Substitutions in a nanobody designed against a diatom archease-like protein

The target was an archease-like protein from Thalassiosirophycidae, a group of diatoms, and the sequence used may be only one domain of it. The binding site lay mostly on its strands, with loops along the edge, and mixed hydrophobic side chains with charged ones. Every structure and effect described here came from computational prediction, and none was confirmed by experiment.

Target sequence: MEPSSDKQQQRQITDEATPTQTTTNATTKINKQIQQSNPGVPPQGAQFEYLNHPADIILHSWGTDLPSSLCNIALCMFGYITSLESISTNEAESNEHGSHMVAEGHDMRSLVYSFLDEWLYNFHAFDFVANAITIEEINLDKWTVVSSGKGEVMDISRHPQGMEVKAITYSGMRIDEKEGRVDIYVVVDI

Starting nanobody: QVQLQESGGGLVQAGGSLRLSCAASGNTSGIVEVGWYRQAPGKERELVASITSDGSTNYADSVKGRFTISRDNAKNTVYLQMNSLKPEDTAVYYCAALAFEYVDPDSPDFLPEDYWGQGTQVTVSS

Modelled complex:
């Protein structure tokens, strides 16, 4: 946590050779299990949690870098909707509904907003729940993220129902980038 | 609405140890992360260690293996155990907390707010 009234991340330009963007693709998967965490309870080992909010819920994810924390905030959202450990990989449904998700913003907060909002819209439109998220490309000069996911279409006869997630919000959003650690906090309307 | 009070600083010889404490009071139920920062004269304030509500910790490379952050929830207190101290660890150490709370009684907004202690001096002599 840093003492700042501005949450916007500083980008640095140096005279050395342009720092190699060590941005790597990231993939995070929550494996299907016989014994499953309930919706709204993080699976064992997950790098996300749910924090209390008076009316809604705070999604909190972390990772060693921004791409990994983005994977985890999306999985955090889906884990509130259903049990991620109940989700199988359906290749046809994944190819149809989980490929080439493009998010654009103009700063870090709007990028994170757009990233989650694309996945949430996709769920509202098609009932597709990803238990694996891949960040295919991230560009912090243009503020774009391309991602994909594997999973299946949610079916109440096969997947436990958690809570409805109605919208991503800005008002509680915080992104903390530290050496070797990125934390994302997002309040979602429920 | 959150107050943080650091203690445990002082003068110590190189190779020695100190334990800093950060006691939180006020509306502490919304605290989601506590961190220790330090600022040496003429330098920018830097993160030393942090701990989240789930117990996940993070450390600056310069202190890994020497410093340990921990939490006592019953006392609303976060500790920084500093071992194998070096002169370059000399700084004012600040406790900071991230808390979600209502920031304006006339608004329904529940927002993340940063709180800081006043700092405690740590001086490591050669």
């Amino acid at each position: 946590m840093e003492p700042s009234s501005d949450k916007q991340q500083q980008r640095q330009i140096t005279d050395e050779a342009t720092p190699t963007q060590t941005t790597t693709n990231a993939t995070t998967k929550i494996n299907k299990q016989i014994q499953q965490s309930n919706p709204g309870v993080p699976p064992q080992g997950a790098q996300f949690e749910y924090l209390n909010h008076p009316a809604d819920i705070i999604l909190h994810s972390w990772g060693t870098d921004l791409p990994s924390s983005l994977c985890n905030i999306a999985l955090c959202m889906f884990g509130y909707i259903t049990s991620l450990e109940s989700i199988s990989t359906n290749e046809a449904e994944s190819n149809e509904h989980g490929s080439h998700m493009v998010a654009e913003g103009h700063d870090m907060r709007s990028l994170v907003y757009s990233f989650l909002d694309e996945w949430l819209y996709n769920f509202h439109a098609f009932d597709f729940v990803a238990n694996a998220i891949t960040i295919e490309e991230i560009n912090l000069d243009k503020w774009t993220v391309v991602s994909s996911g594997k999973g299946e279409v949610m079916d109440i006869s096969r997947h436990p129902q958690g809570m409805e997630v109605k919208a991503i919000t800005y008002s509680g959003m915080r992104i903390d980038e530290k050496e070797g650690r990125v934390d994302i906090y997002v309040v979602v309307d429920i | 609405q959150v107050q943080l009070q650091e203690s445990g600083g002082g003068l110590v010889q190189a190779g020695g140890s100190l334990r800093l404490s950060c006691a939180a009071s006020g509306n502490t139920s919304g605290i989601v992360e506590v961190g220790w920062y330090r600022q040496a004269p003429g330098k920018e304030r830097e993160l030393v260690a942090s701990i989240t509500s789930d117990g996940s910790t993070n450390y600056a490379d310069s202190v890994k293996g020497r410093f340990t952050i921990s939490r006592d929830n019953a006392k609303n207190t976060v500790y920084l155990q500093m071992n194998s101290l070096k002169p370059e660890d000399t700084a004012v150490y600040y406790c900071a907390a991230l808390a979600f709370e209502y920031v304006d009684p006339d608004s329904p907004d529940f927002l993340p707010e940063d709180y800081w202690g006043q700092g405690t001096q740590v001086t490591v002599s050669s």

Residues are numbered sequentially along each chain, not by an antibody scheme. The nanobody's CDR2 faced the target's Glu49 and Arg181, CDR1 lay near Leu51 and Tyr185, and CDR3 stretched from the His53 loop to Ser171, Gly172 and Arg174. Each mutant was made from the best design so far and compared with it.

The first mutant changed CDR3 Phe110 to Asn. The phenyl ring had rested against the target's His53 and Pro54. This mutant ranked far lower than the start and was dropped. No reliable binding pose emerged, so its contacts could not be read, but a small polar amide was probably a poor replacement for a nonpolar surface between those rings.

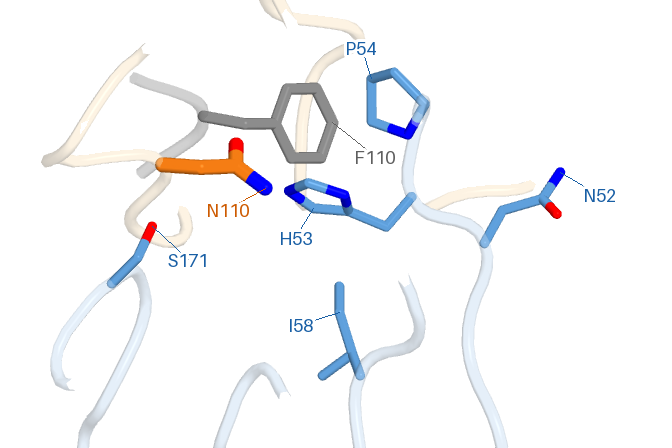
Phe110 to Asn near target Asn52, His53, Pro54, Ile58 and Ser171, with the old side chain gray, the new one orange and target residues blue. Throughout, dashed lines are the polar contacts of just the one model drawn; a bond that most other predictions lack is treated as absent in the text.

In CDR2 came Asp54 to Thr. The aspartate had touched the target's Trp62 and Glu49, close to the latter's negative charge. Predicted binding improved, and this became the best design so far. Thr54 hydrogen-bonded to Glu49, so the likely gain was trading repulsion for a neutral hydrogen-bond donor. The pose also shifted. Binder Thr52 picked up a hydrogen bond to Glu49 and binder Asn58 one to Arg181, while binder Glu33 moved away from the like-charged Asp176. Tyr102 and Phe110 of CDR3 both lost contact with the target's Pro54.

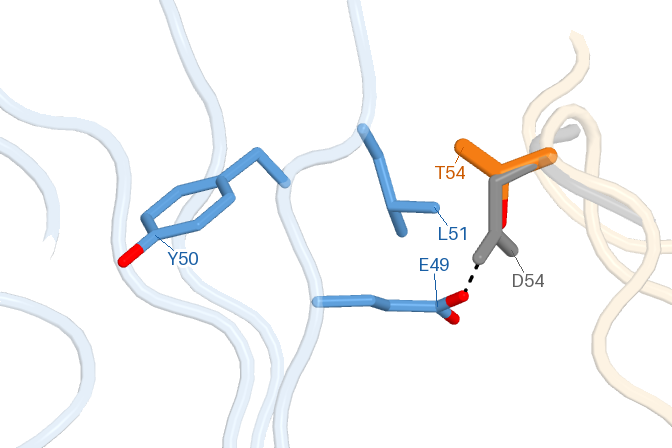
Asp54 to Thr with target Glu49, Tyr50 and Leu51, the old binder overlaid on the new pose.

With Thr54 in place, the next substitution was Phe110 to Glu. The ring now lay against the target's His53, Asp56, Ile58 and Val187. The mutant ranked worse and was not kept. The pose moved, and Glu110 made only a backbone-to-backbone hydrogen bond with the target's Gly172. A carboxylate presumably did not suit a partly hydrophobic patch that already held an aspartate.

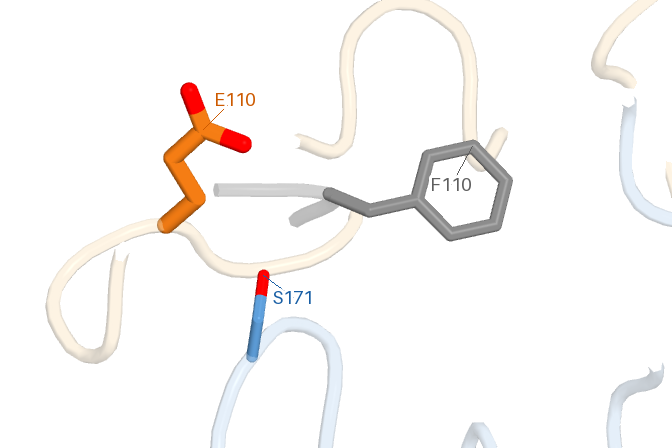
Phe110 to Glu with target Ser171, the old binder overlaid on the new pose.

Phe110 to Leu replaced the same ring, with the same neighbors, by an aliphatic group. Predicted binding was essentially unchanged, and Phe stayed. Leu110 kept contact with the target's His53 and Val187, and binder Phe100 gained a backbone hydrogen bond to His53. Taken with Asn and Glu, this suggested that the position needed hydrophobic bulk but not necessarily an aromatic ring.

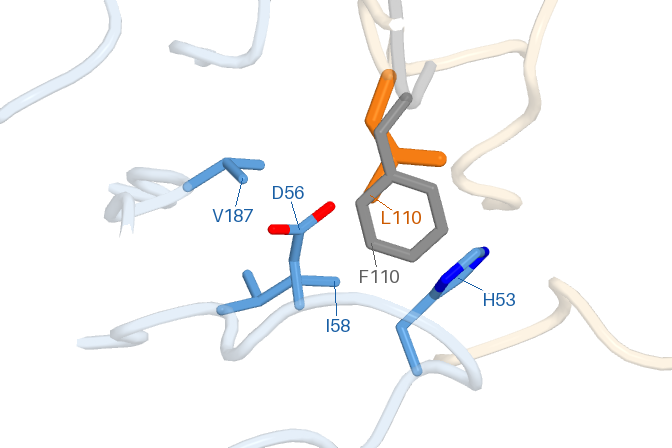
Phe110 to Leu with target His53, Asp56, Ile58 and Val187.

Ser29 to Phe altered a CDR1 residue that had no consistent contact with the target. It ranked about level and was not adopted. The new ring did reach the target's His53 and Pro54, so an added contact was not enough in itself, perhaps because it lay at the rim of the interface.

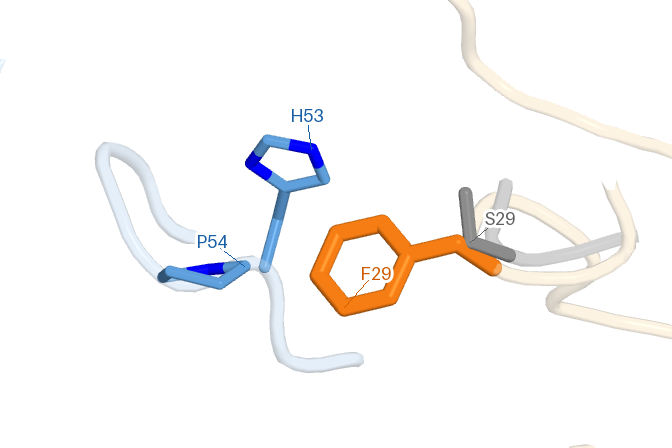
Ser29 to Phe with target His53 and Pro54.

Back in CDR3, Leu111 to Glu replaced a side chain that leaned on the target's Ser171. The ranking hardly moved, and Leu was retained. Glu111 only grazed Ser171, while binder Phe100 gained the backbone hydrogen bond to His53 and binder Phe110 reached the target's Ala55. Tolerance of a charge suggested that position 111 was fairly exposed.

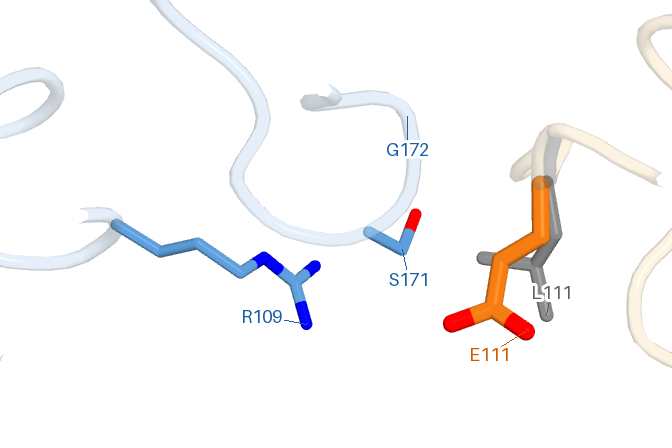
Leu111 to Glu with target Arg109, Ser171 and Gly172.

Thr52 to Val, in CDR2, swapped a hydroxyl for a methyl group. The threonine had sat against the target's Glu49 and hydrogen-bonded to it. The mutant was a far poorer predicted binder and was discarded. Val52 still touched Glu49 and also met Leu51, but it could not form the hydrogen bond. Binder Asn58 lost its bond to Arg181 too, although Phe100 gained the backbone bond to His53. Since Thr and Val are nearly the same shape, the hydroxyl was the likely difference: without it, the carboxylate faced a nonpolar group.

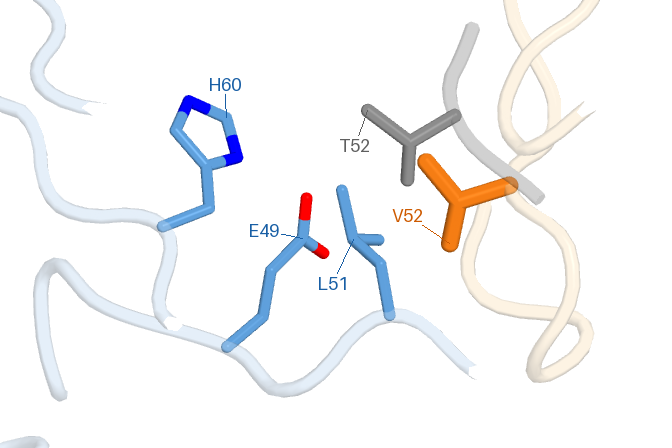
Thr52 to Val with target Glu49, Leu51 and His60.

In CDR1, Glu33 to Phe removed a carboxylate that had accepted a hydrogen bond from the target's Tyr185. It ranked much lower, so Glu stayed. Phe33 made only glancing contact with the tyrosine, and the bond from binder Asn58 to Arg181 again disappeared. The ring apparently gave up a polar interaction without finding useful packing in return.

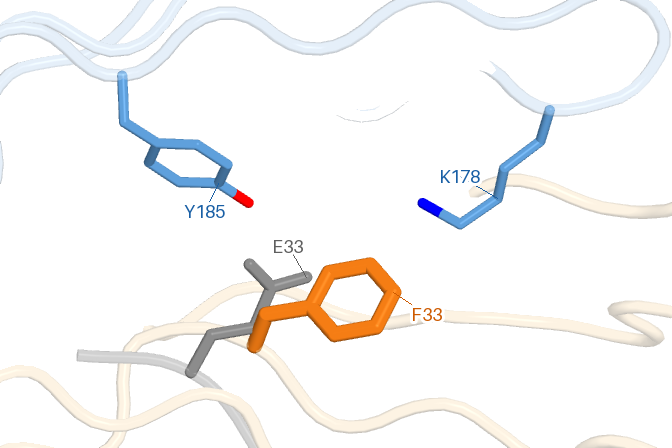
Glu33 to Phe with target Lys178 and Tyr185.

Asp114 to Glu lengthened a CDR3 side chain that formed a salt bridge with the target's Arg174. Predicted binding was reduced, and the substitution was left behind. Glu114 kept the salt bridge and also lay against the arginine, so the contacts did not explain the drop. The longer, more flexible chain may simply have fitted the spacing less well.

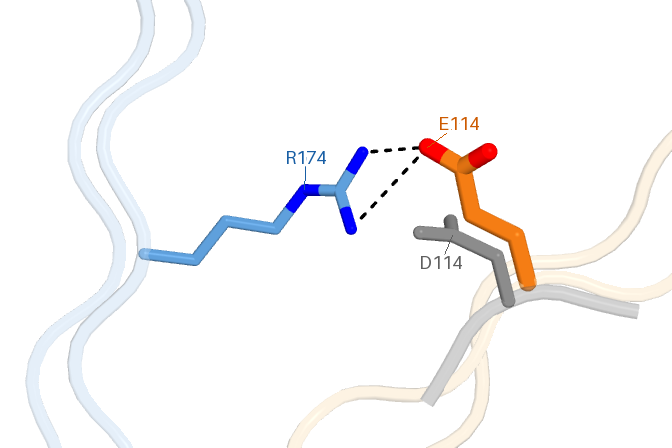
Asp114 to Glu with target Arg174.

Ser53 to Arg enlarged a CDR2 residue that had only brushed the target's Leu51 and Asn52. This one ranked about the same and was not carried forward. Arg53 hydrogen-bonded to the backbone of Asn52, but any benefit may have been offset by the cost of ordering a long side chain.

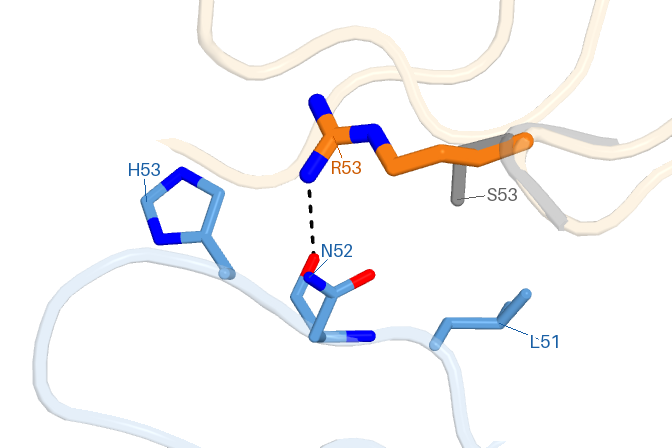
Ser53 to Arg with target Leu51, Asn52 and His53.

Leu98 to Ser shrank a CDR3 residue that had nestled against the target's Arg174 and Tyr185. The mutant was predicted to bind far worse and was rejected. The prediction could not place it on the target with confidence. Leucine had probably filled the space beside the tyrosine ring and the arginine's hydrocarbon stem, which serine was too small and polar to do.

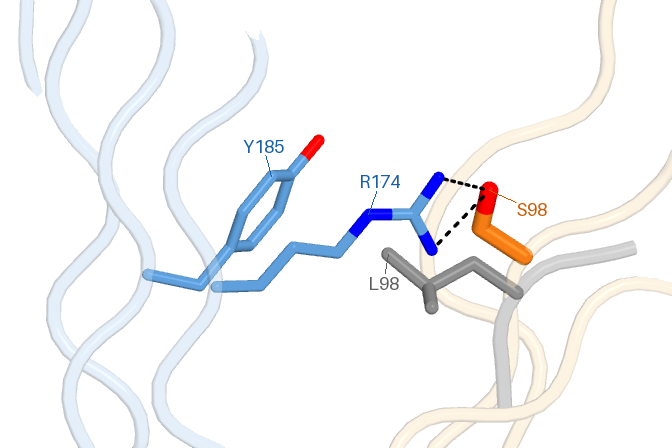
Leu98 to Ser with target Arg174 and Tyr185.

Asp114 to Thr took the charge out of the salt bridge with the target's Arg174. It ranked far lower, and Asp remained. The pose shifted, and Thr114 held the arginine through a hydrogen bond instead. Together with the milder loss for Glu, this suggested that the negative charge mattered most, and that side-chain length mattered as well.

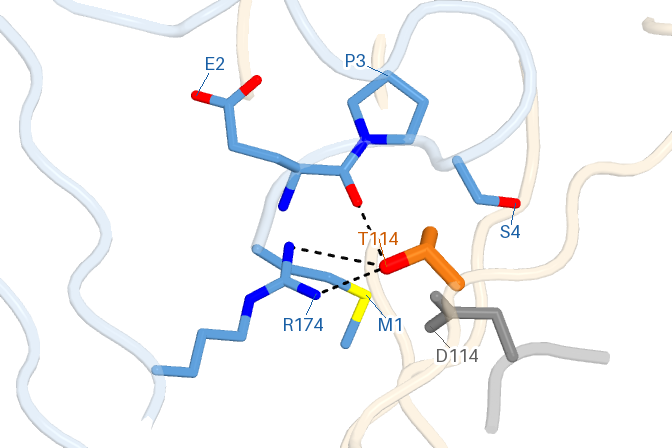
Asp114 to Thr with target Met1, Glu2, Pro3, Ser4 and Arg174.

Tyr102 to Gln changed a CDR3 residue that had hydrogen-bonded to the target's Asp56. The mutant ranked higher and became the best design so far, now carrying both Thr54 and Gln102. The glutamine had no stable contact with the target, but binder Phe110 regained its contact with Pro54. Removing the bulky tyrosine may have let CDR3 settle better against that loop, though the contacts gave only a partial explanation.

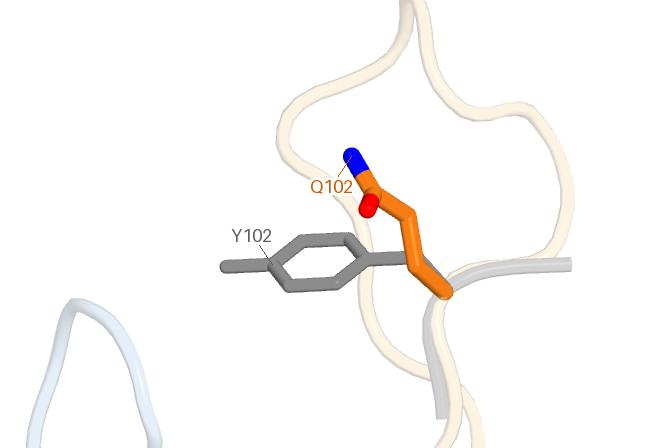
Tyr102 to Gln, the old binder overlaid on the new pose, with no target residue close enough to draw.

On that background, Leu111 to Ile reshaped the side chain resting on the target's Ser171. Predicted binding stayed about the same, so Leu was kept. Ile111 made the same contact. As with Glu earlier, the position seemed to care little about its side chain.

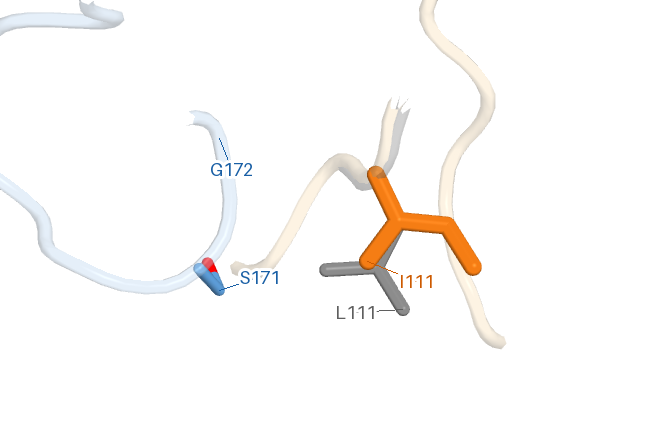
Leu111 to Ile with target Ser171 and Gly172.

Glu113 to Lys reversed the charge of a CDR3 residue with no lasting target contact. It ranked no better and no worse, and was not taken up. Lys113 likewise stayed clear of the target. Binder Asp109 lost its hydrogen bond and contact with Ser171, and binder Pro112 lost touch with Gly172, which suggested that those particular contacts contributed little.

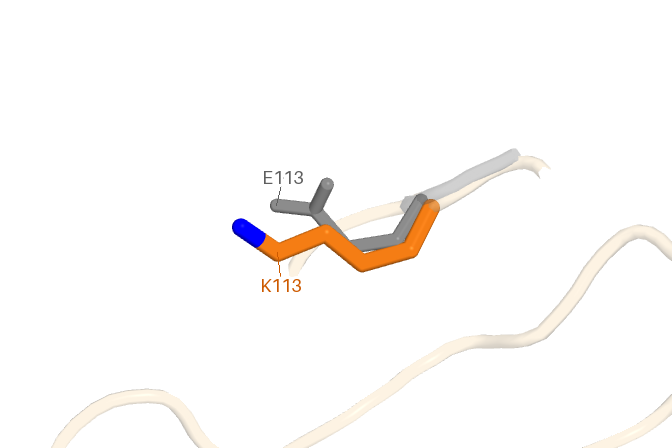
Glu113 to Lys, with no target residue close enough to draw.

Leu98 to Phe put a larger side chain where leucine had met the target's Arg174 and Tyr185. Predicted binding was greatly reduced, and Leu stayed. Phe98 touched the same residues, but its neighbors were disturbed. Binder Val32 lost Leu51, binder Phe100 left Tyr185 and picked up His53, and binder Asp109 lost its hydrogen bond to Ser171. The ring probably crowded the interface. With Ser also ranking far lower, this looked like a space sized for leucine.

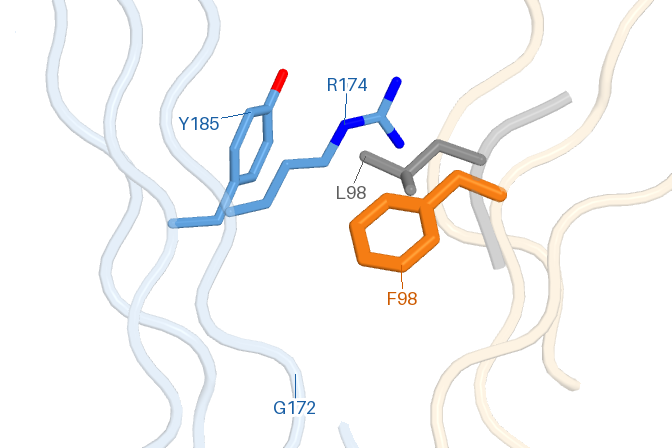
Leu98 to Phe with target Gly172, Arg174 and Tyr185.

The best design overall carried Asp54 to Thr and Tyr102 to Gln. It ranked far better than the start, and its interface was predicted with confidence.

Final sequence: QVQLQESGGGLVQAGGSLRLSCAASGNTSGIVEVGWYRQAPGKERELVASITSTGSTNYADSVKGRFTISRDNAKNTVYLQMNSLKPEDTAVYYCAALAFEQVDPDSPDFLPEDYWGQGTQVTVSS

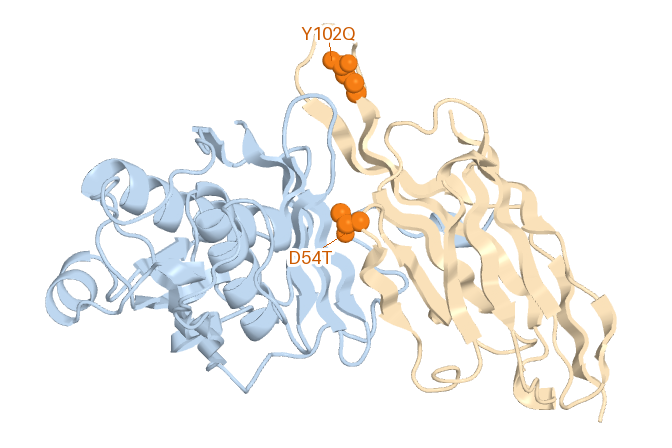
The final complex, with the target pale blue, the binder pale orange and the side chains that differ from the start as orange spheres.

For this target, the predictions favored neutral hydrogen-bond donors around its Glu49, supplied in the final design by binder Thr52, Thr54 and Ser56. They favored Glu at binder position 33 to hydrogen-bond with the target's Tyr185, and Asp at 114 to pair with its Arg174. The hydrophobic part of the interface called for a leucine-sized residue at 98, against Arg174 and Tyr185, and Phe or Leu at 110, against the His53 loop. Binder Phe100 covered the target's Ile58, Gly172, Tyr185 and Val187, though it was never varied. Gln was preferred to Tyr at 102, while binder positions 29, 53, 111 and 113 tolerated the substitutions tried without gaining from them. The predictions argued against an acid at 54, losing the hydroxyl at 52, a phenyl ring at 33, a polar or charged residue at 110, a much smaller or larger one at 98, and lengthening or neutralizing Asp114.